The target was a YtzH-like protein from Bacillaceae. The site was a mostly helical surface with adjoining loops, presenting acidic and polar side chains among several leucines.

Target sequence: MPLSTNDKLSLIKDLLRSHQSEHFLTRNEREQLTQLLSNLADETTLDSRISDTISQISSANYTDTLDAQAVNMWIEQL

Starting nanobody, numbered sequentially along the chain: EVQLVESGGGVVQPGGSLRLSCVASRITISGRFMAWYRQTPGNQRDWLATISDKGGTTYADSVKGRFTVSRDNAKNTVYLQMNSLRPEDTALYYCRDFKEGYWGQGTLVTVSS

Predicted complex (target, then binder):
Amino acid sequence: MPLSTNDKLSLIKDLLRSHQSEHFLTRNEREQLTQLLSNLADETTLDSRISDTISQISSANYTDTLDAQAVNMWIEQL
Amino acid sequence: EVQLVESGGGVVQPGGSLRLSCVASRITISGRFMAWYRQTPGNQRDWLATISDKGGTTYADSVKGRFTVSRDNAKNTVYLQMNSLRPEDTALYYCRDFKEGYWGQGTLVTVSS
């Protein structure tokens, strides 16, 4: 029962919404976000705009610097 | 007005099983990703499992293979089947709607011998 590519994108968006609401991600949420982003980074069929957005989220997640304005922008771009 | 109501918690022995339910009202779960979280004493709520609107699932490593999330959109209900329960699974279990960020009030699961 693996997640489809669209499911992964939707879940990333939902995790970003959780961050907006709670002002943080929990340990398991962050681990899930990291796994989703890594899986999508290997995806060769992503539109370049989406791929760029994924790269930006990956950088912010790696540095633990999710900014509220950036998160809001990424939710809209996805 | 939106309510998520968890039920099915209780006391079980290690190795036992429980099935939790989360019934939603004033929203439809159709088209929504739904999730289960739990909270142990002294800690914040933490994610366990998500089910997509089409039935795709993902799990935290600590529960993978033991817990199964499912949904019945006709009953507006999400389930968590918990097998091979361990004392560290003792927690208050919450259902969550990711789209609007609603939380239930929780159902208590105690795993002790």
């Amino acid at each position: 029962m693996p997640l489809s590519t669209n499911d992964k994108l939707s879940l990333i968006k939902d995790l970003l919404r959780s961050h907006q609401s709670e002002h943080f991600l929990t340990r398991n949420e962050r681990e899930q976000l990291t796994q989703l982003l890594s899986n999508l980074a290997d995806e060769t069929t992503l539109d370049s705009r989406i791929s760029d957005t994924i790269s930006q989220i990956s950088s912010a997640n790696y540095t633990d610097t999710l900014d509220a304005q950036a998160v809001n922008m990424w939710i809209e771009q996805l | 007005e939106v309510q998520l109501v968890e039920s099915g918690g209780g006391v079980v022995q290690p190795g036992g099983s429980l099935r939790l339910s989360c019934v939603a009202s004033r929203i439809t779960i159709s088209g929504r990703f739904m999730a289960w979280y739990r909270q142990t004493p002294g800690n914040q709520r933490d994610w366990l499992a998500t089910i997509s609107d089409k039935g795709g699932t993902t799990y935290a490593d600590s529960v993978k293979g033991r817990f199964t999330v499912s949904r019945d959109n006709a009953k507006n209900t999400v389930y968590l089947q918990m097998n091979s329960l361990r004392p560290e699974d003792t927690a208050l279990y919450y259902c969550r709607d990711f789209k609007e960020g609603y939380w239930g009030q929780g159902t208590l699961v105690t795993v002790s011998s």

Structures and effects on binding were all computed by a model that predicts complexes and assesses their interfaces; nothing was measured. Substitutions refer to the binder, and each candidate was made from, and compared with, the best design so far, called the working design.

Upon G56P/T58V/R96T, the complex was predicted to form far less readily, with no reliable binding geometry. In CDR2, Gly56 had grazed target Met1 and Leu3, and Thr58 had rested on Leu3. In CDR3, Arg96 had hydrogen-bonded to target Ser18 and formed a salt bridge with Glu29. Losing that charge was a plausible cause, though not an isolated one.

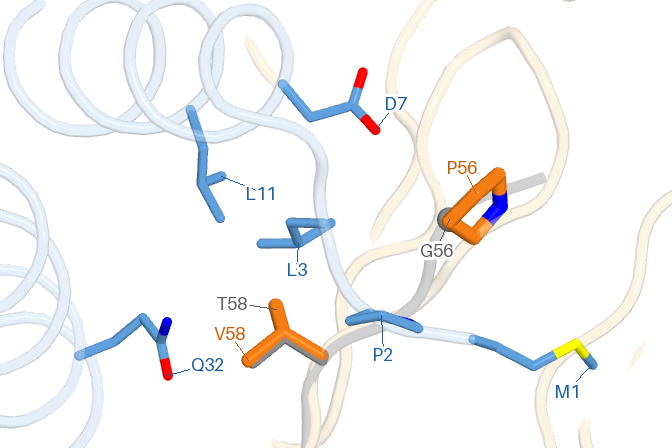
T58V and G56P near target Met1, Leu3 and Gln32, with old side chains gray, new ones orange and target residues blue. Each close-up shows one of several predicted models, with close polar atoms joined by dashes; only those that persist from model to model count as bonds in the text.

In the model, F33L left the binder better at binding, and it entered the working design. In CDR1, Phe33 had lain against target Asp7, Ser10 and Leu11; leucine kept Asp7 and Leu11. Binder Gln44 and Asp61 gained hydrogen bonds to target Glu22 and Glu31, and binder Asp53 no longer sat close to the like-charged Asp7, although Tyr37 lost target Glu29. The smaller side chain may have let the binder settle more comfortably.

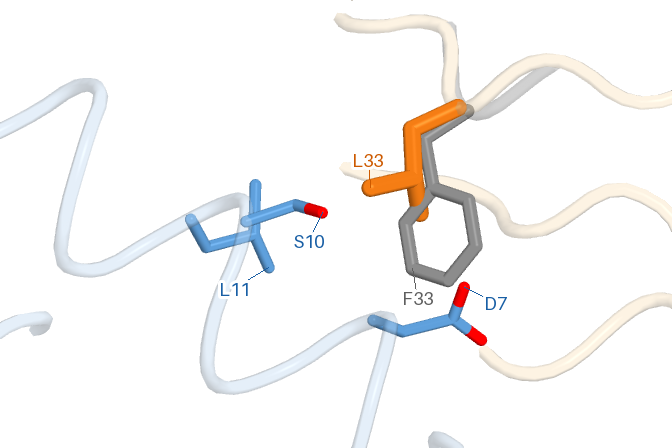
F33L beside target Asp7, Ser10 and Leu11.

After G55D/R96E/F98L, predicted affinity fell far below the working design's, and no dependable pose emerged. Binder Gly55 had only brushed target Met1, but Arg96 had been paired with target Asp14, and Phe98 had covered Leu11 and Asp14. Reversing a charge beside an acidic surface probably hurt, though the other substitutions may have contributed.

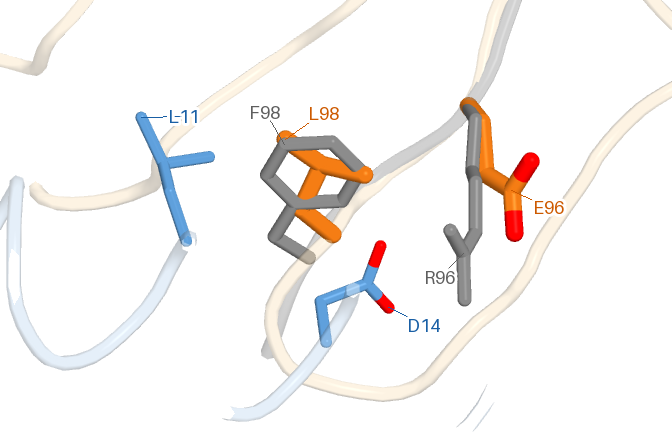
F98L and R96E near target Leu11 and Asp14.

Given T57W, modelled binding dropped. This CDR2 position kept its backbone hydrogen bond to target Met1, and the indole added packing against that residue, while binder Asp61 lost its bond to target Glu31. Extra contact with the probably mobile chain end apparently offered little.

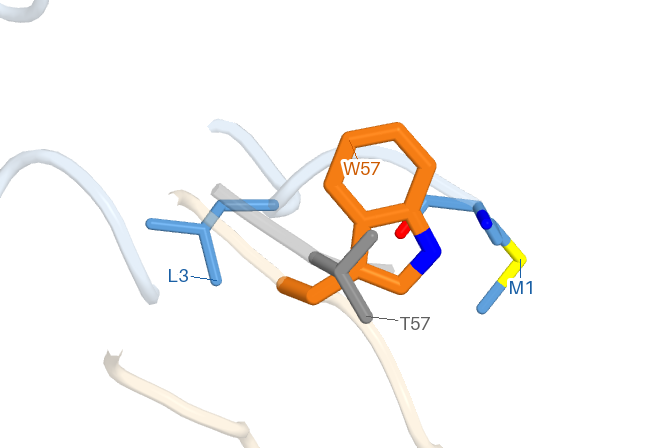
T57W beside target Met1 and Leu3.

For G56L, the prediction was greatly weakened binding, without a credible placement. Binder Gly56 had skimmed target Met1, Pro2 and Leu3. The loop may have needed glycine's backbone freedom, or simply lacked room for a side chain.

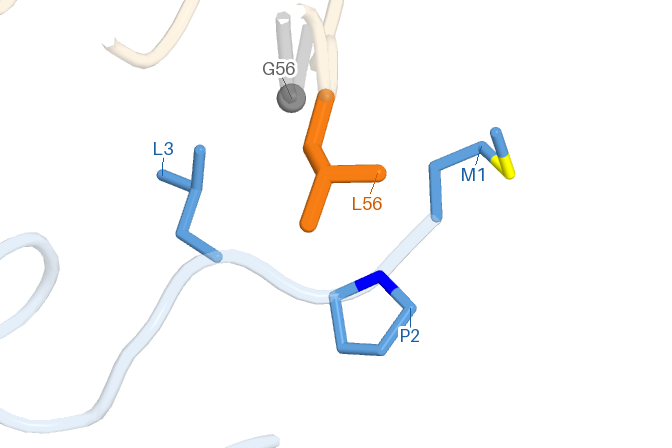
G56L near target Met1, Pro2 and Leu3.

The outcome of K54N was no real change in computed binding, and it was not retained. Lysine and asparagine alike made only glancing contact with target Met1, so this CDR2 side chain seemed to contribute little in that pose.

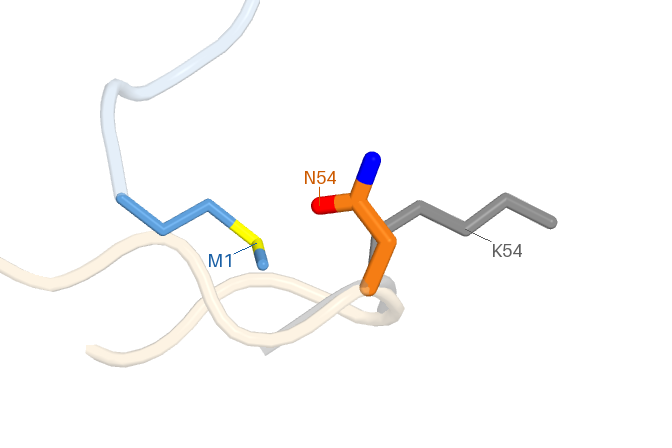
K54N near target Met1.

Upon L33G/K54R/T58D, the modelled complex formed far more readily, and this candidate became the working design. The pose shifted. Gly33 gave up leucine's packing on target Asp7 and Leu11 and just grazed Asp14, Arg54 reached target Asn6, and Asp58 traded threonine's contact with target Leu3 for packing and a hydrogen bond at Gln32.

In the framework, Tyr37 regained its hydrogen bond to target Glu29, and Trp47 packed there too, while the bonds from binder Gln44 to Glu22 and Thr57 to Met1 disappeared. Removing bulk may have allowed a better seating, but this candidate alone could not apportion the credit.

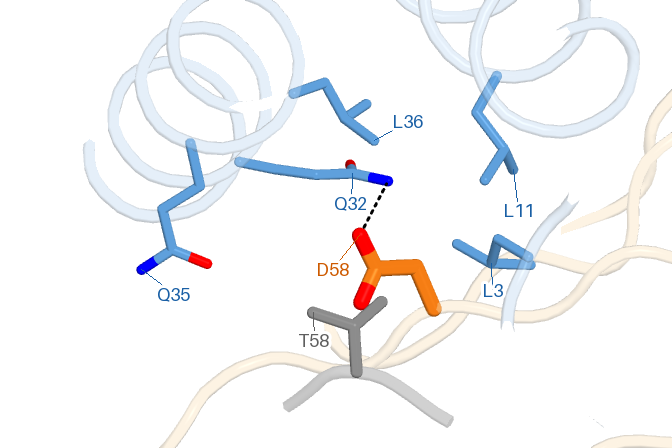
T58D among target Leu3, Leu11, Gln32, Gln35 and Leu36.

In the model, R54H/D58S/F98L made binding far worse and left the pose unresolved. It replaced the binder side chains that had met target Asn6, Gln32, and Asp14 with Ser18, respectively. Each replacement was smaller and may have fallen short of its partner, but their effects could not be separated.

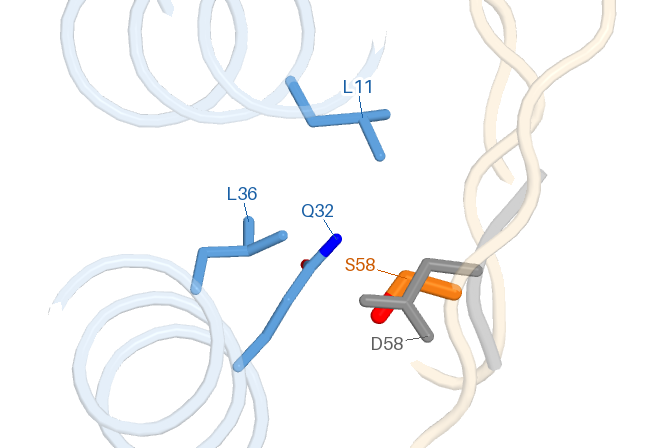
D58S near target Leu11, Gln32 and Leu36.

After F98V, the binder showed a large loss in predicted affinity and could not be placed with confidence. Phe98 had spanned target Asp14 and Ser18, one helical turn apart. Short, branched valine probably could not cover that stretch.

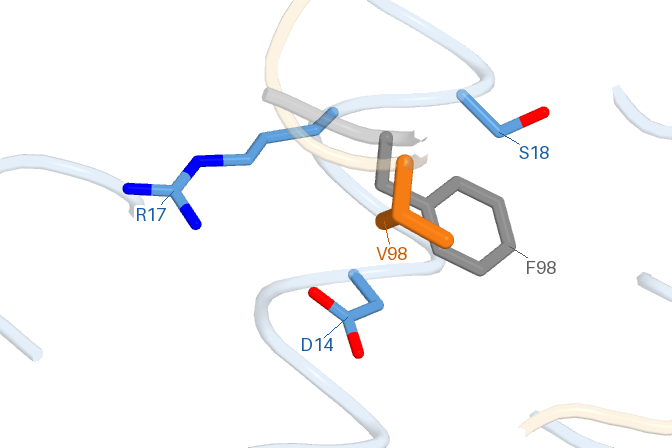
F98V near target Asp14, Arg17 and Ser18.

Given R54S/G56S/D58E, computed binding dropped steeply, with no convincing pose. Binder Arg54 had packed against target Asn6, Gly56 had lain just off Leu3, Asp7 and Leu11, and Asp58 had bonded to Gln32. Glutamate preserved the charge but altered the reach, and serine added a side chain where leucine had already fared badly. Any of the three could have been responsible.

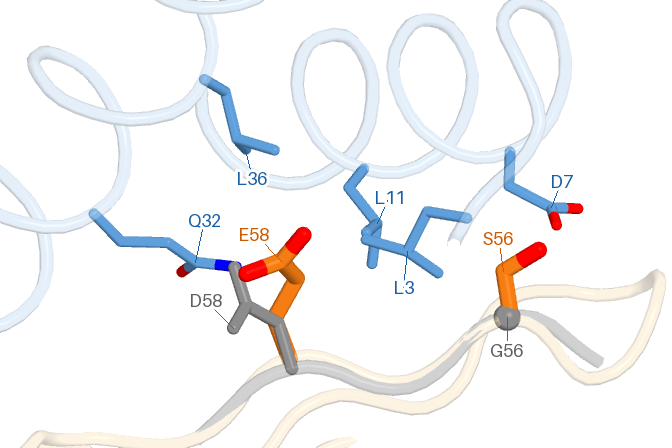
D58E and G56S near target Leu3, Asp7, Leu11 and Gln32.

For G33T, the model indicated much weaker binding and gave no trustworthy arrangement. Binder Gly33 had scarcely met target Asp14, so little direct contact was at stake. More likely, the shifted pose left no space for even a modest branched side chain.

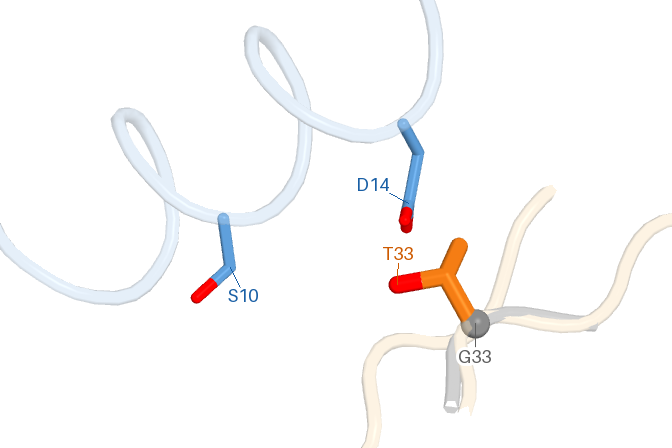
G33T near target Ser10 and Asp14.

The outcome of G33L was a large predicted loss of binding. Where glycine had grazed target Asp14, leucine again packed on Asp7 and Leu11, and the pose moved. Binder Thr57 and Asp61 bonded to target Met1 and Glu31, but Tyr37 and Trp47 both lost Glu29. This reversal isolated glycine's value alongside Arg54 and Asp58: leucine had improved on phenylalanine, yet having no side chain apparently let the framework sit better still.

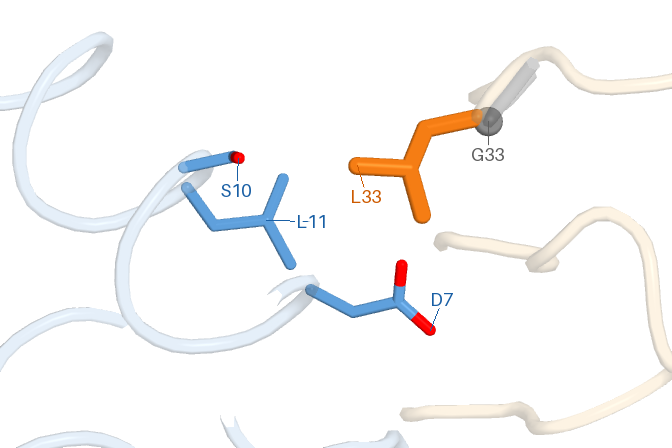
G33L beside target Asp7, Ser10 and Leu11.

Upon S52T, the complex was predicted to form more readily, and the substitution joined the working design. In CDR2, serine had packed only on target Leu11; threonine kept that contact, added Ser10 and hydrogen-bonded to Asp7. The extra methyl group may have filled a small gap and oriented the hydroxyl. The gain came despite binder Asp53 losing a hydrogen bond to target Ser10 and Asp58 losing its packing on Gln32.

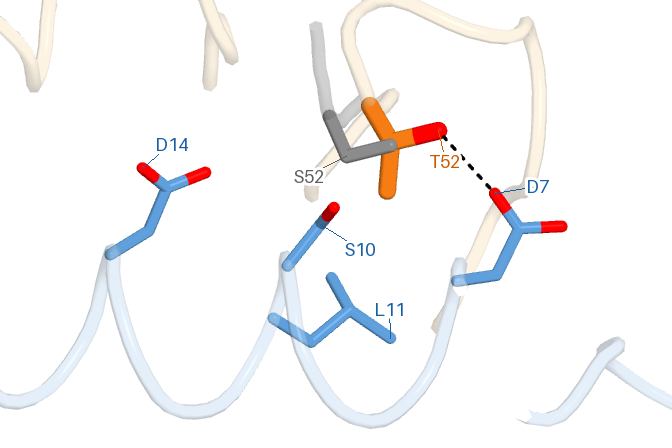
S52T among target Asp7, Ser10, Leu11 and Asp14.

In the model, T52W left the binder far worse at binding, with no well-defined pose. Tryptophan removed the hydroxyl that had bonded to target Asp7, and was probably too large for threonine's place against Ser10 and Leu11.

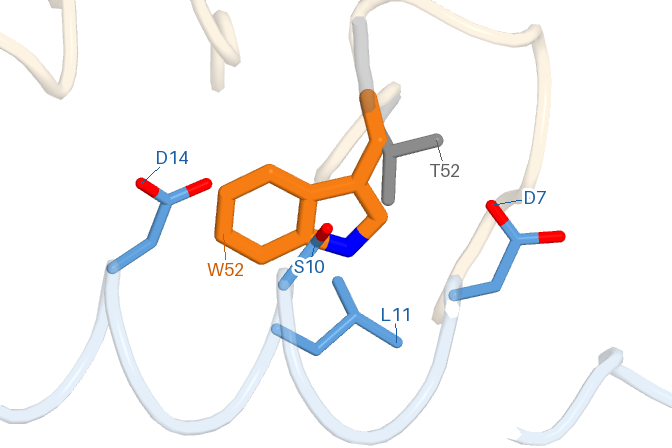
T52W near target Asp7, Ser10, Leu11 and Asp14.

After F98R, predicted affinity was about level with the working design, which kept Phe98. Arginine still packed on target Asp14 and replaced the ring's packing on Ser18 with a hydrogen bond. Nearby, binder Arg96 lost its packing on Ser18. Set beside valine, this suggested that reach mattered more here than aromaticity.

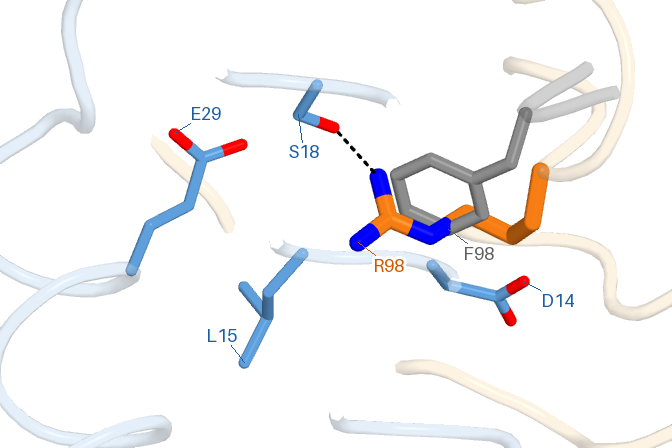
F98R among target Asp14, Leu15, Ser18 and Glu29.

Given R54K/F98L/K99R, modelled binding dropped. Binder Arg54 had by now been hydrogen-bonded to target Ser10, whereas lysine only brushed Asp7. Leu98 kept target Asp14 but lost Ser18, and position 99 remained at the fringe of target Arg17. Binder Asp53 also came close to target Asp7 again. The lost contacts and the like-charge approach were all plausible contributors.

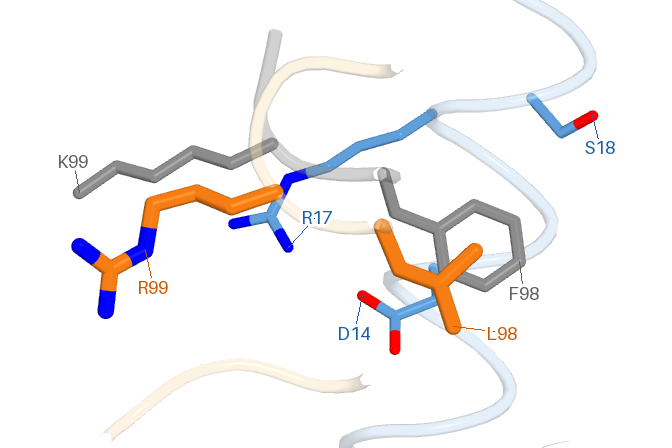
F98L and K99R near target Asp14, Arg17 and Ser18.

The best design overall carried F33G/S52T/K54R/T58D. It was predicted to bind far better than the starting nanobody, with a confidently modelled interface.

Final sequence: EVQLVESGGGVVQPGGSLRLSCVASRITISGRGMAWYRQTPGNQRDWLATITDRGGTDYADSVKGRFTVSRDNAKNTVYLQMNSLRPEDTALYYCRDFKEGYWGQGTLVTVSS

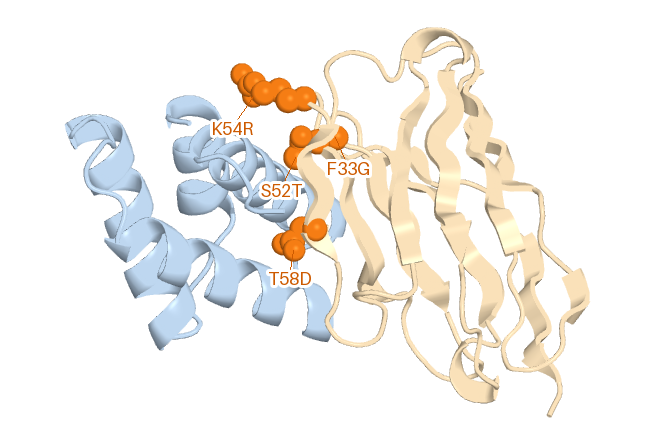
The final complex, with the target pale blue, the binder pale orange and side chains that differ from the start as orange spheres.

The predictions favored a binder whose framework sat against the target's Phe24 to Gln32 stretch. Binder Tyr37 bonded to Glu29, Asp46 to Thr26 and the Asn28 backbone, and Trp47 lay across Asn28, Glu29 and Gln32, with Gln44 on Phe24. These positions were never varied, so their role was inferred from contacts. Glycine at binder position 33 appeared to permit this seating.

In CDR2, the predictions favored a small, hydroxyl-bearing threonine at 52, bonding to target Asp7 and sharing Leu11 with binder Thr50. Arg54, bonded to target Ser10, and Asp58, bonded to Gln32, belonged to the preferred combination, though neither was tested alone. In CDR3, position 98 needed a side chain long enough to span target Asp14 and Ser18, either phenylalanine or arginine. Arg96 bonded to Ser18 and paired with target Glu22 and Glu29, making its positive charge worth keeping, although it was only replaced alongside other substitutions.

The predictions argued against added side chains at binder positions 33 and 56, tryptophan at 52 or 57, and a short residue at 98. More tentatively, they also disfavored acidic side chains placed close to target Asp7 or Asp14.